The target, an ASCH domain-containing protein: MKNLQLAVKSEYFDAIKSGEKTEEYRLVNDYWWERLVGRDFDRLIITKGYPKRDDESRRIECKYRGYEIKEITHPHFGSEPVEVFSIKVEL

The starting binder, a 125-residue nanobody (VHH): DVQLVESGGGLVNPGGSLRLSCAASGRTSDIYAMGWFRQAPGKEREFVVAILAVGFTYDAVSLEGRFTISRDNAKNTVYLQINSLRPEDTAVYYCASNLTIRPYGNRLEVEVEYWGQGTLVTVSS

Here is the predicted structure of the unmutated complex.
Amino acid sequence: MKNLQLAVKSEYFDAIKSGEKTEEYRLVNDYWWERLVGRDFDRLIITKGYPKRDDESRRIECKYRGYEIKEITHPHFGSEPVEVFSIKVEL
Amino acid sequence: DVQLVESGGGLVNPGGSLRLSCAASGRTSDIYAMGWFRQAPGKEREFVVAILAVGFTYDAVSLEGRFTISRDNAKNTVYLQINSLRPEDTAVYYCASNLTIRPYGNRLEVEVEYWGQGTLVTVSS
Repeated sequence: MKNLQLAVKSEYFDAIKSGEKTEEYRLVNDYWWERLVGRDFDRLIITKGYPKRDDESRRIECKYRGYEIKEITHPHFGSEPVEVFSIKVEL
Repeated sequence: DVQLVESGGGLVNPGGSLRLSCAASGRTSDIYAMGWFRQAPGKEREFVVAILAVGFTYDAVSLEGRFTISRDNAKNTVYLQINSLRPEDTAVYYCASNLTIRPYGNRLEVEVEYWGQGTLVTVSS
């Protein structure tokens, strides 16, 4: 069983938990390319920051449903368009 | 709008090589991921390879690394080097721009904003 774990800021965690946010973004770079392209995972684990393992209130688990590569403009990355991995977060 | 013009197609022998070019014009500041598709007679258009604005490449797994994309940003041009050509590579090759690449299991879905008109590659049988 392989898990992909993503730590996110509190507001993004809360938006994922509520269902408002269905995608989590990472920049296309060497680190994420190596980690995502050609890899398969069973589960996606979203954490609010870096909690202790037994802190279920700061942890969401769901099925890993892959990603898409696209260009976006998002305040988190500044005002210019960037190429990202958009990881599906379907609870 | 963005316009894409392919060139370099033609007739080649099996085992040969060919280099395709695609020149972009118009609103070239809008261009990000570019790539190549192909459509063989009687078949659906299929993804071949892409290159992102940041330089990473994404290949269709089934093509066994025989297709290499490169990009000259100063000329707004992408190239497709096709090696070890086979009769089943006969197709119209299309340049494409502003790609969204969505892997799904062992399949790949790619959305395209801008298409070229295509260039014919024929590999003799």

Numbering runs sequentially along each chain, without an antibody scheme. The structures are computed, and each outcome comes from comparing predicted interfaces, so nothing here is measured.

The site has two adjoining parts. Target V28, W33, V37 and I69 form a hydrophobic patch, covered by the binder's CDR2 residues L52, V54, F56 and Y58, while target E83 hydrogen bonds to that loop's backbone. Beside the patch runs a target strand, Y67 to E71. The binder's CDR3 lies along it, and Y32 of CDR1 meets it at E71. Each variant is made from the best design so far, called the parent.

## Variant 1: Y32A

The Y32A variant is predicted to bind far less strongly. The CDR1 tyrosine rests against target E71, whereas alanine hardly reaches E71 or E83. The binder also shifts: its L52 loses target W33, and its V54 loses both V28 and the hydrogen bond to E83. The tyrosine may therefore help hold CDR2 in position.

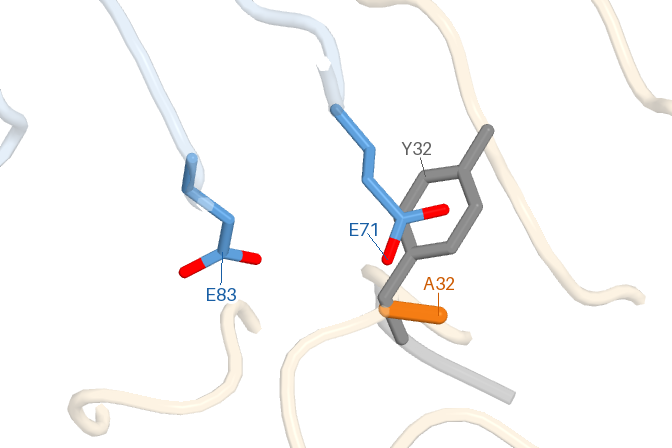
Y32A near target E71 and E83, with the old side chain in gray, the new one in orange and target residues in blue. In every panel, a dashed line is a polar contact in that particular model; some don't hold up in repeat predictions, and the text doesn't count them.

## Variant 2: Y58K

There is reason to expect that Y58K makes binding much weaker. In the parent, this CDR2 tyrosine covers target W33, V37 and I69; with lysine, the binder cannot be placed reliably. A likely cause is the cost of putting a charge against a nonpolar surface.

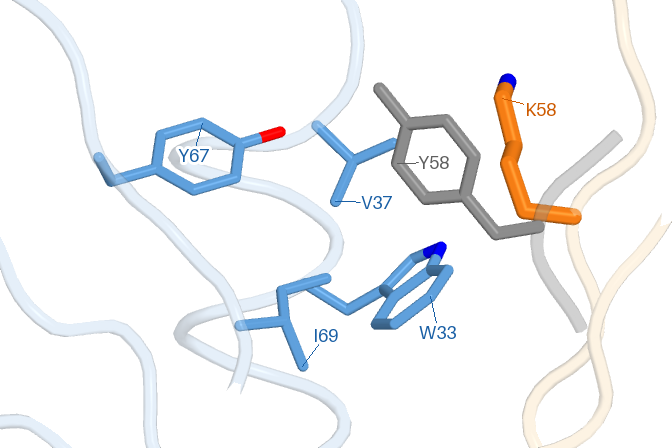
Y58K, overlaid on the parent's pose, with target W33, V37, Y67 and I69.

## Variant 3: L52Y

With L52Y, predicted binding goes down sharply. L52 of CDR2 sits among target V28, W33 and I69, and the tyrosine version has no convincing docked arrangement. A larger, rigid ring with a polar tip probably fits this space poorly.

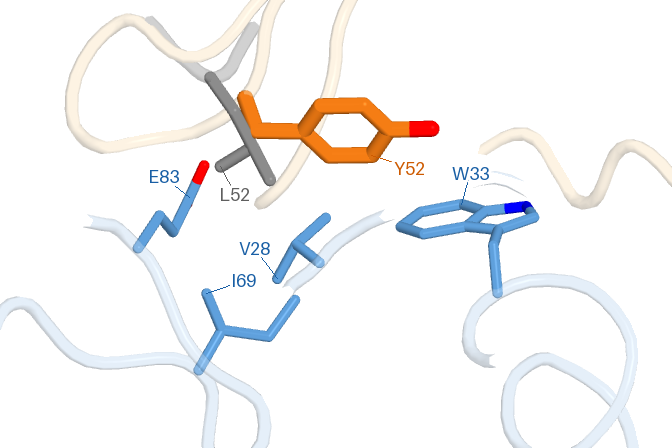
L52Y with target V28, W33, I69 and E83.

## Variant 4: Y32T

The binder bearing Y32T underperforms the parent in the prediction. Threonine keeps the contact with target E71, and binder Y58 gains a hydrogen bond to target Y67. The loss is milder than with alanine, suggesting that threonine supplies some of the support the ring gives.

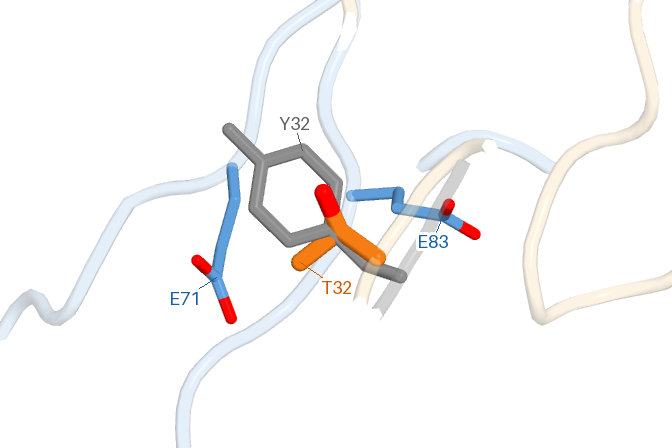
Y32T with target E71 and E83.

## Variant 5: L52I and L99F

For this binder, L52I with L99F is expected to hinder binding severely. In the parent, L52 nestles into the hydrophobic patch, while L99 of CDR3 only grazes target I69 and K70. The double mutant has no dependable pose. Altered branching at 52 or extra bulk at 99 could be responsible, and the two cannot be separated.

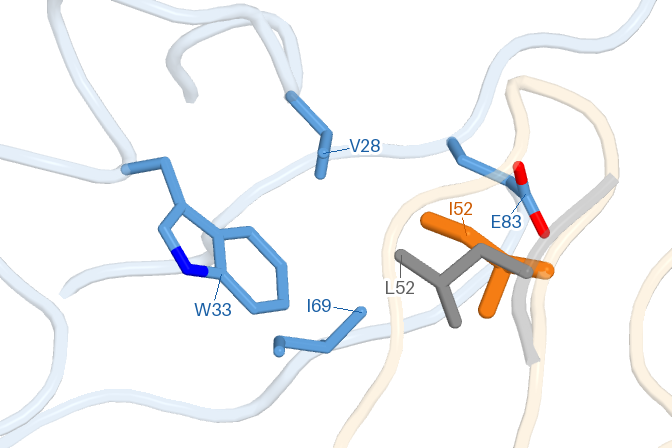
L52I, superimposed on the parent's pose, with target V28, W33, I69 and E83.

## Variant 6: V54G

The V54G variant is predicted to bind much less strongly. V54 touches target V28 with its side chain and bonds to E83 through its backbone. With glycine, the binder's placement becomes uncertain. Glycine removes the nonpolar side chain and may also loosen the stretch of CDR2 facing E83.

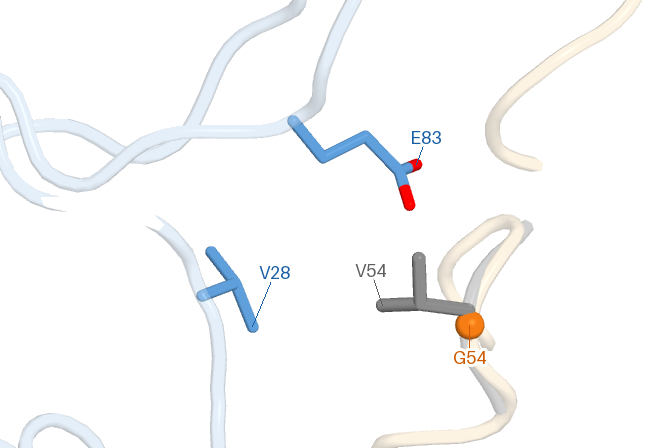
V54G, laid over the parent's pose, with target V28 and E83.

## Variant 7: A53V

Expect A53V to make binding far weaker. A53 of CDR2 contributes a backbone hydrogen bond to target E83, and no trustworthy complex emerges with valine. Valine could make the same bond, so the contacts do not explain the loss. Branching right beside the backbone may strain the loop.

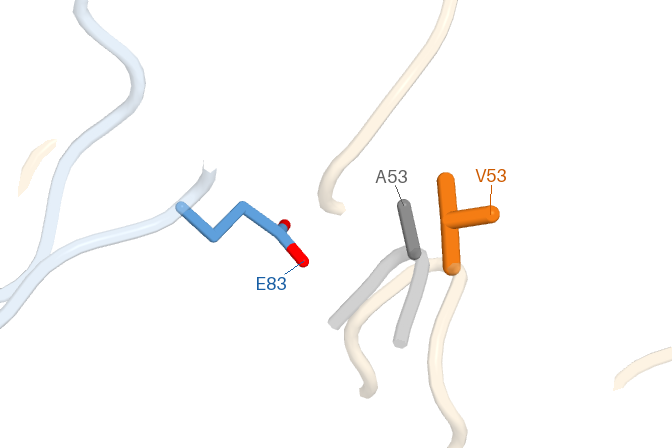
A53V, overlaid on the parent's pose, with target E83.

## Variant 8: R102Q

With R102Q, computed binding drops steeply. R102 of CDR3 lies against target E68 and forms a salt bridge with it, though it is also near the positive K88. Glutamine leaves the binding mode unresolved. The attraction to E68 seems to be worth more than any relief from repulsion.

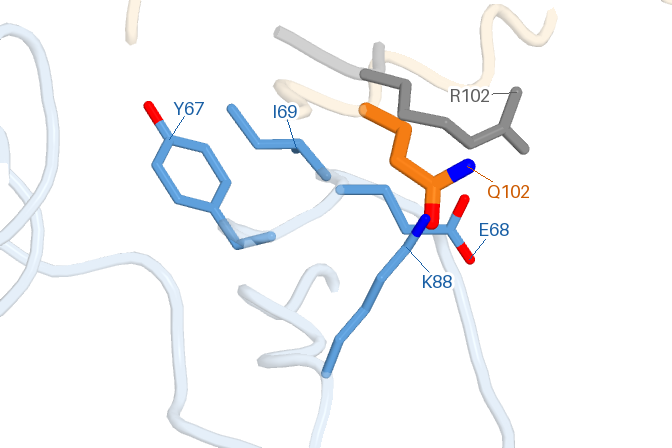
R102Q, placed on the parent's pose, with target Y67, E68, I69 and K88.

## Variant 9: A53R and F56Y

The binder bearing A53R and F56Y is predicted to perform about like the parent. R53 keeps the backbone bond to target E83 and adds a salt bridge to E71. Y56, like the phenylalanine, lies on target V28, N29 and W33, and it now hydrogen bonds to the side chain and backbone of D30.

Meanwhile, binder V54 loses target V28 and binder T100 loses K70, which may offset those gains. Neither mutation is kept. Since arginine is accommodated at 53, size alone is unlikely to explain the valine result.

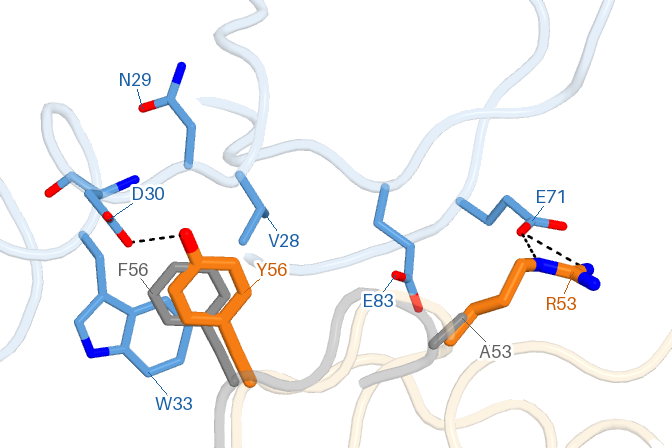
A53R and F56Y with target V28, N29, D30, W33, E71 and E83.

## Variant 10: F56N

For this binder, F56N greatly hinders predicted binding. The CDR2 phenylalanine spans target V28, N29, D30 and W33, and the asparagine version finds no clear position on the target. A small polar amide presumably cannot replace that broad, flat surface.

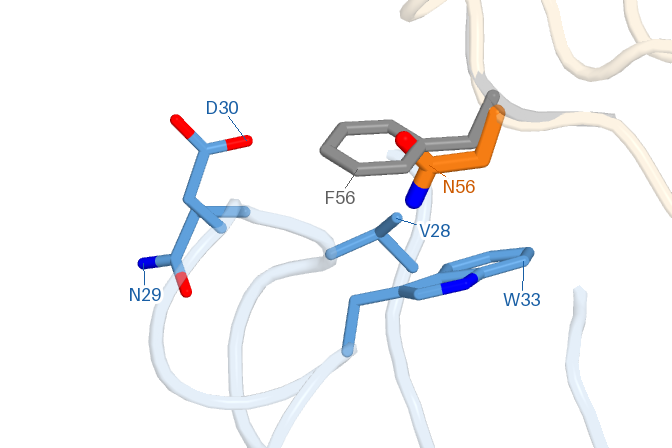
F56N, superimposed on the parent's pose, with target V28, N29, D30 and W33.

## Variant 11: Y58M

The Y58M variant is predicted to bind more strongly, and it replaces the starting design as parent. Tyrosine touches target W33, V37 and I69, while methionine touches only W33, so the contacts alone do not explain the gain. A flexible, nonpolar chain may settle better against the tryptophan. Lysine is flexible too, which points to charge as its problem here.

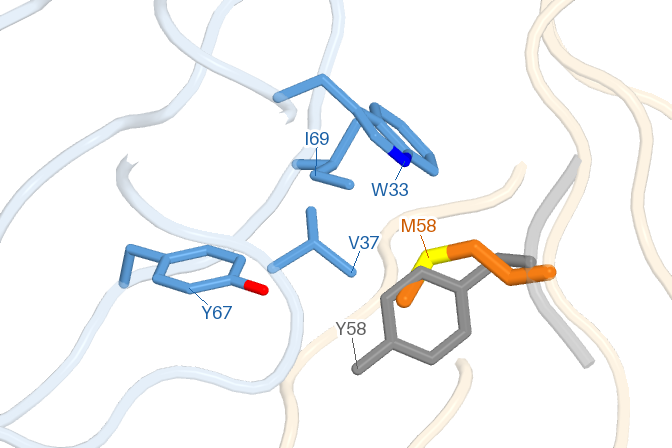
Y58M with target W33, V37, Y67 and I69.

## Variant 12: L99I and I101V

There is reason to expect that L99I with I101V makes binding much weaker. In the parent's CDR3, L99 only brushes target I69, while I101 pairs with it backbone to backbone. The variant cannot be docked with confidence. These contacts offer no clear reason why such conservative mutations cost so much, though either might alter the loop's shape.

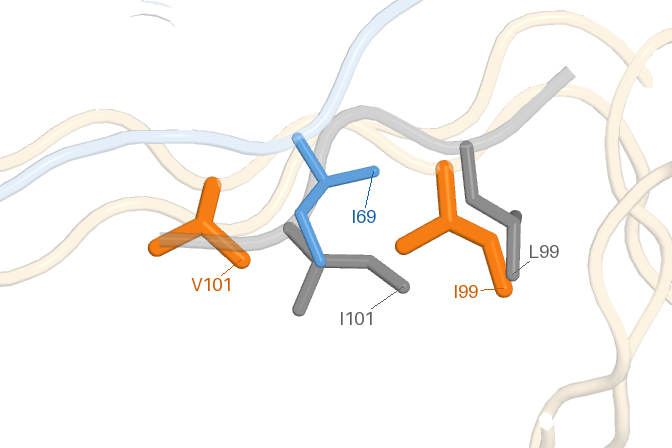
L99I and I101V, laid over the parent's pose, with target I69.

## Variant 13: F56L

With F56L, modelled binding goes down. Leucine retains target N29 and W33 but no longer reaches V28 or D30. Binder V54 also loses V28, although A53 gains contact with target E83. Leucine costs less than asparagine does, suggesting that hydrophobicity does part of the job and the ring's breadth adds to it.

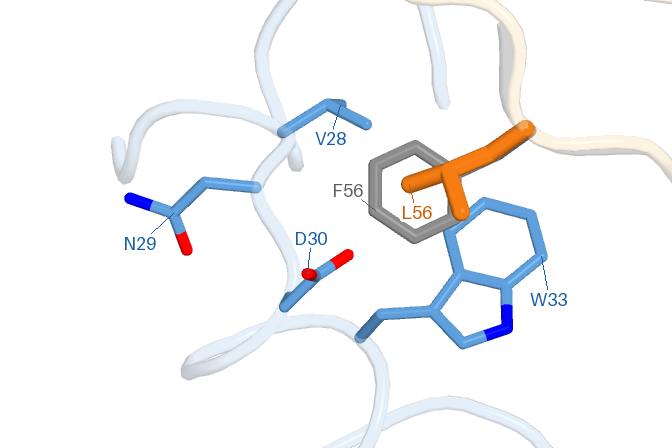
F56L with target V28, N29, D30 and W33.

## Variant 14: P103V

The binder bearing P103V outperforms the parent in the prediction, and the mutation is carried forward alongside Y58M. Both residues at this CDR3 position lean on target Y67, but valine also forms a backbone-to-backbone hydrogen bond with it. Binder Y104 picks up contact with target R65 as well.

Proline has no backbone NH to donate, whereas valine has one and favors extended conformations. The likely benefit is longer pairing between CDR3 and the target strand.

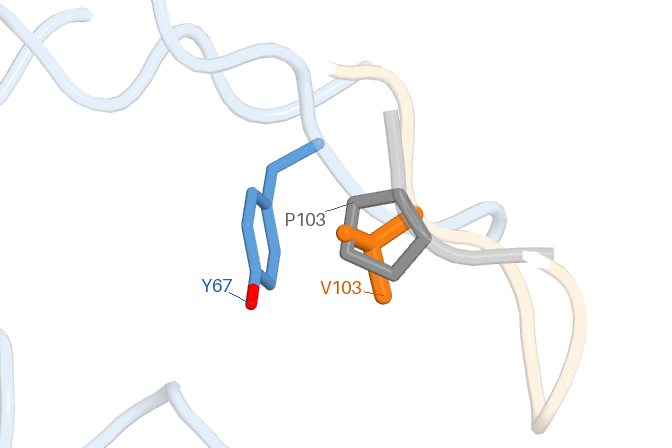
P103V with target Y67.

## Variant 15: I101E

For this binder, I101E is expected to hinder binding badly. I101 makes the backbone bond to target I69, and glutamate yields no credible pose. That bond needs no particular side chain, so the cause may be indirect: glutamate is charged and less inclined to form a strand, and could unsettle the pairing.

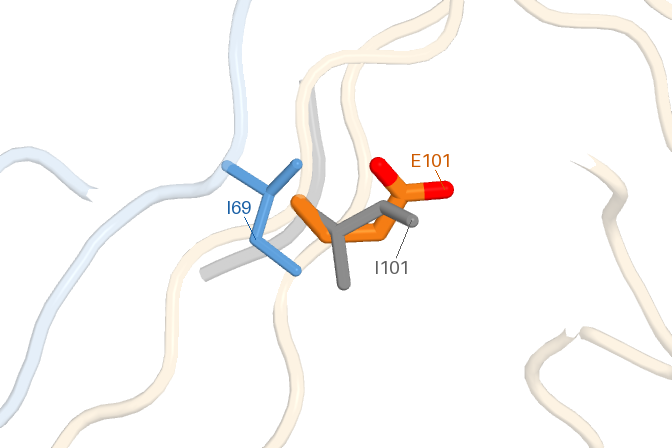
I101E, overlaid on the parent's pose, with target I69.

## Variant 16: F56Y

The F56Y variant is predicted to bind about as strongly as the parent, so F56 stays. The ring still covers target V28, N29 and W33, and the hydrogen bonds to D30 appear again. They may only repay the cost of stripping water from the polar groups. This also hints that A53R is roughly neutral in variant 9, though the parent differs.

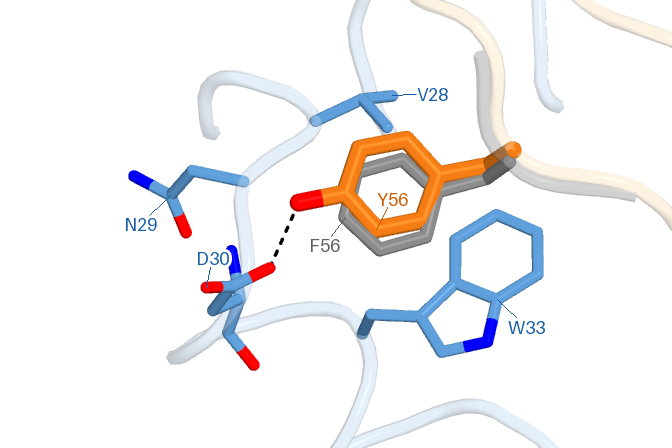
F56Y with target V28, N29, D30 and W33.

## Variant 17: T100I and G105R

Expect T100I with G105R to make binding stronger; both CDR3 mutations are kept. In this parent T100 contacts only target E68, while isoleucine reaches both E68 and K70, plausibly along the nonpolar stems of their side chains. G105 scarcely meets target D40, and the arginine replacing it sits near the like-charged K63. Binder Y104 gains contact with target G66.

The added packing is easier to rationalize than the new charge, but neither mutation is tested alone, so the credit belongs to the pair.

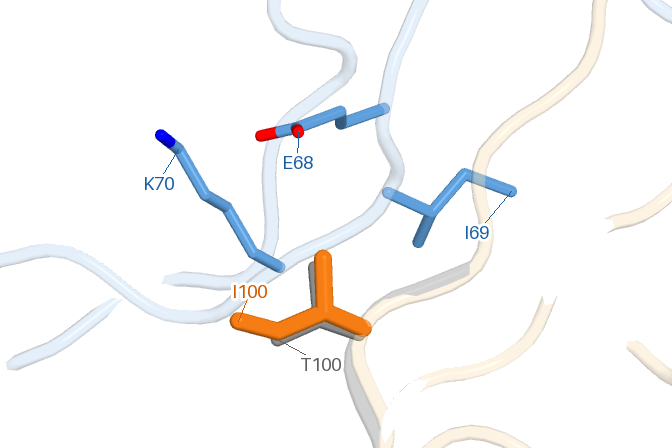
T100I with target E68, I69 and K70.

## What this target wants

The best design carries Y58M, T100I, P103V and G105R. It has a confidently modelled interface and is predicted to bind far better than the starting design.

Its sequence: DVQLVESGGGLVNPGGSLRLSCAASGRTSDIYAMGWFRQAPGKEREFVVAILAVGFTMDAVSLEGRFTISRDNAKNTVYLQINSLRPEDTAVYYCASNLIIRVYRNRLEVEVEYWGQGTLVTVSS

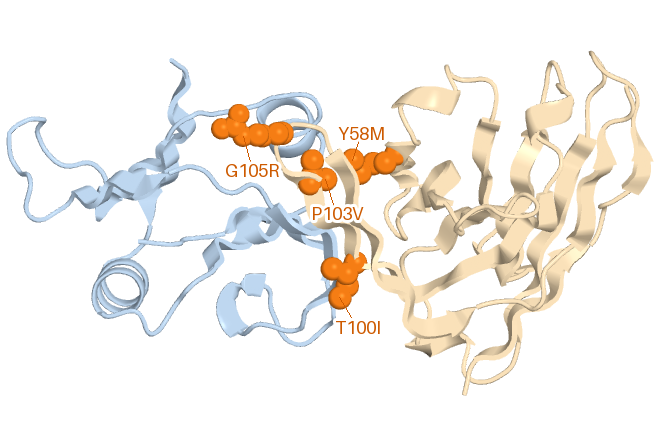
The whole final complex, with the target in pale blue, the binder in pale orange and side chains that differ from the start as orange spheres.

Over the target's hydrophobic patch, the predictions favor a closely fitted, nonpolar CDR2: leucine at 52, valine at 54, phenylalanine or tyrosine at 56, and methionine at 58 against target W33. The backbone at binder positions 53 and 54 should stay bonded to target E83, and alanine suffices at 53. In CDR1, tyrosine at 32 suits target E71 better than either smaller residue tried.

Along the target strand, they favor a CDR3 that pairs through its backbone, I101 with target I69 and V103 with target Y67, while R102 supplies a salt bridge to target E68. Binder I100 and R105 are favored together.

The predictions argue against shrinking binder positions 32, 54 or 56, putting tyrosine at 52 or valine at 53, introducing lysine at 58 or glutamate at 101, and removing the charge at 102. Both double mutants involving L99 also fare poorly, so even mild substitutions deserve caution. Extra polar contacts to target D30 and E71 bring no clear predicted gain; the improvements accompany changes in nonpolar packing and longer backbone pairing.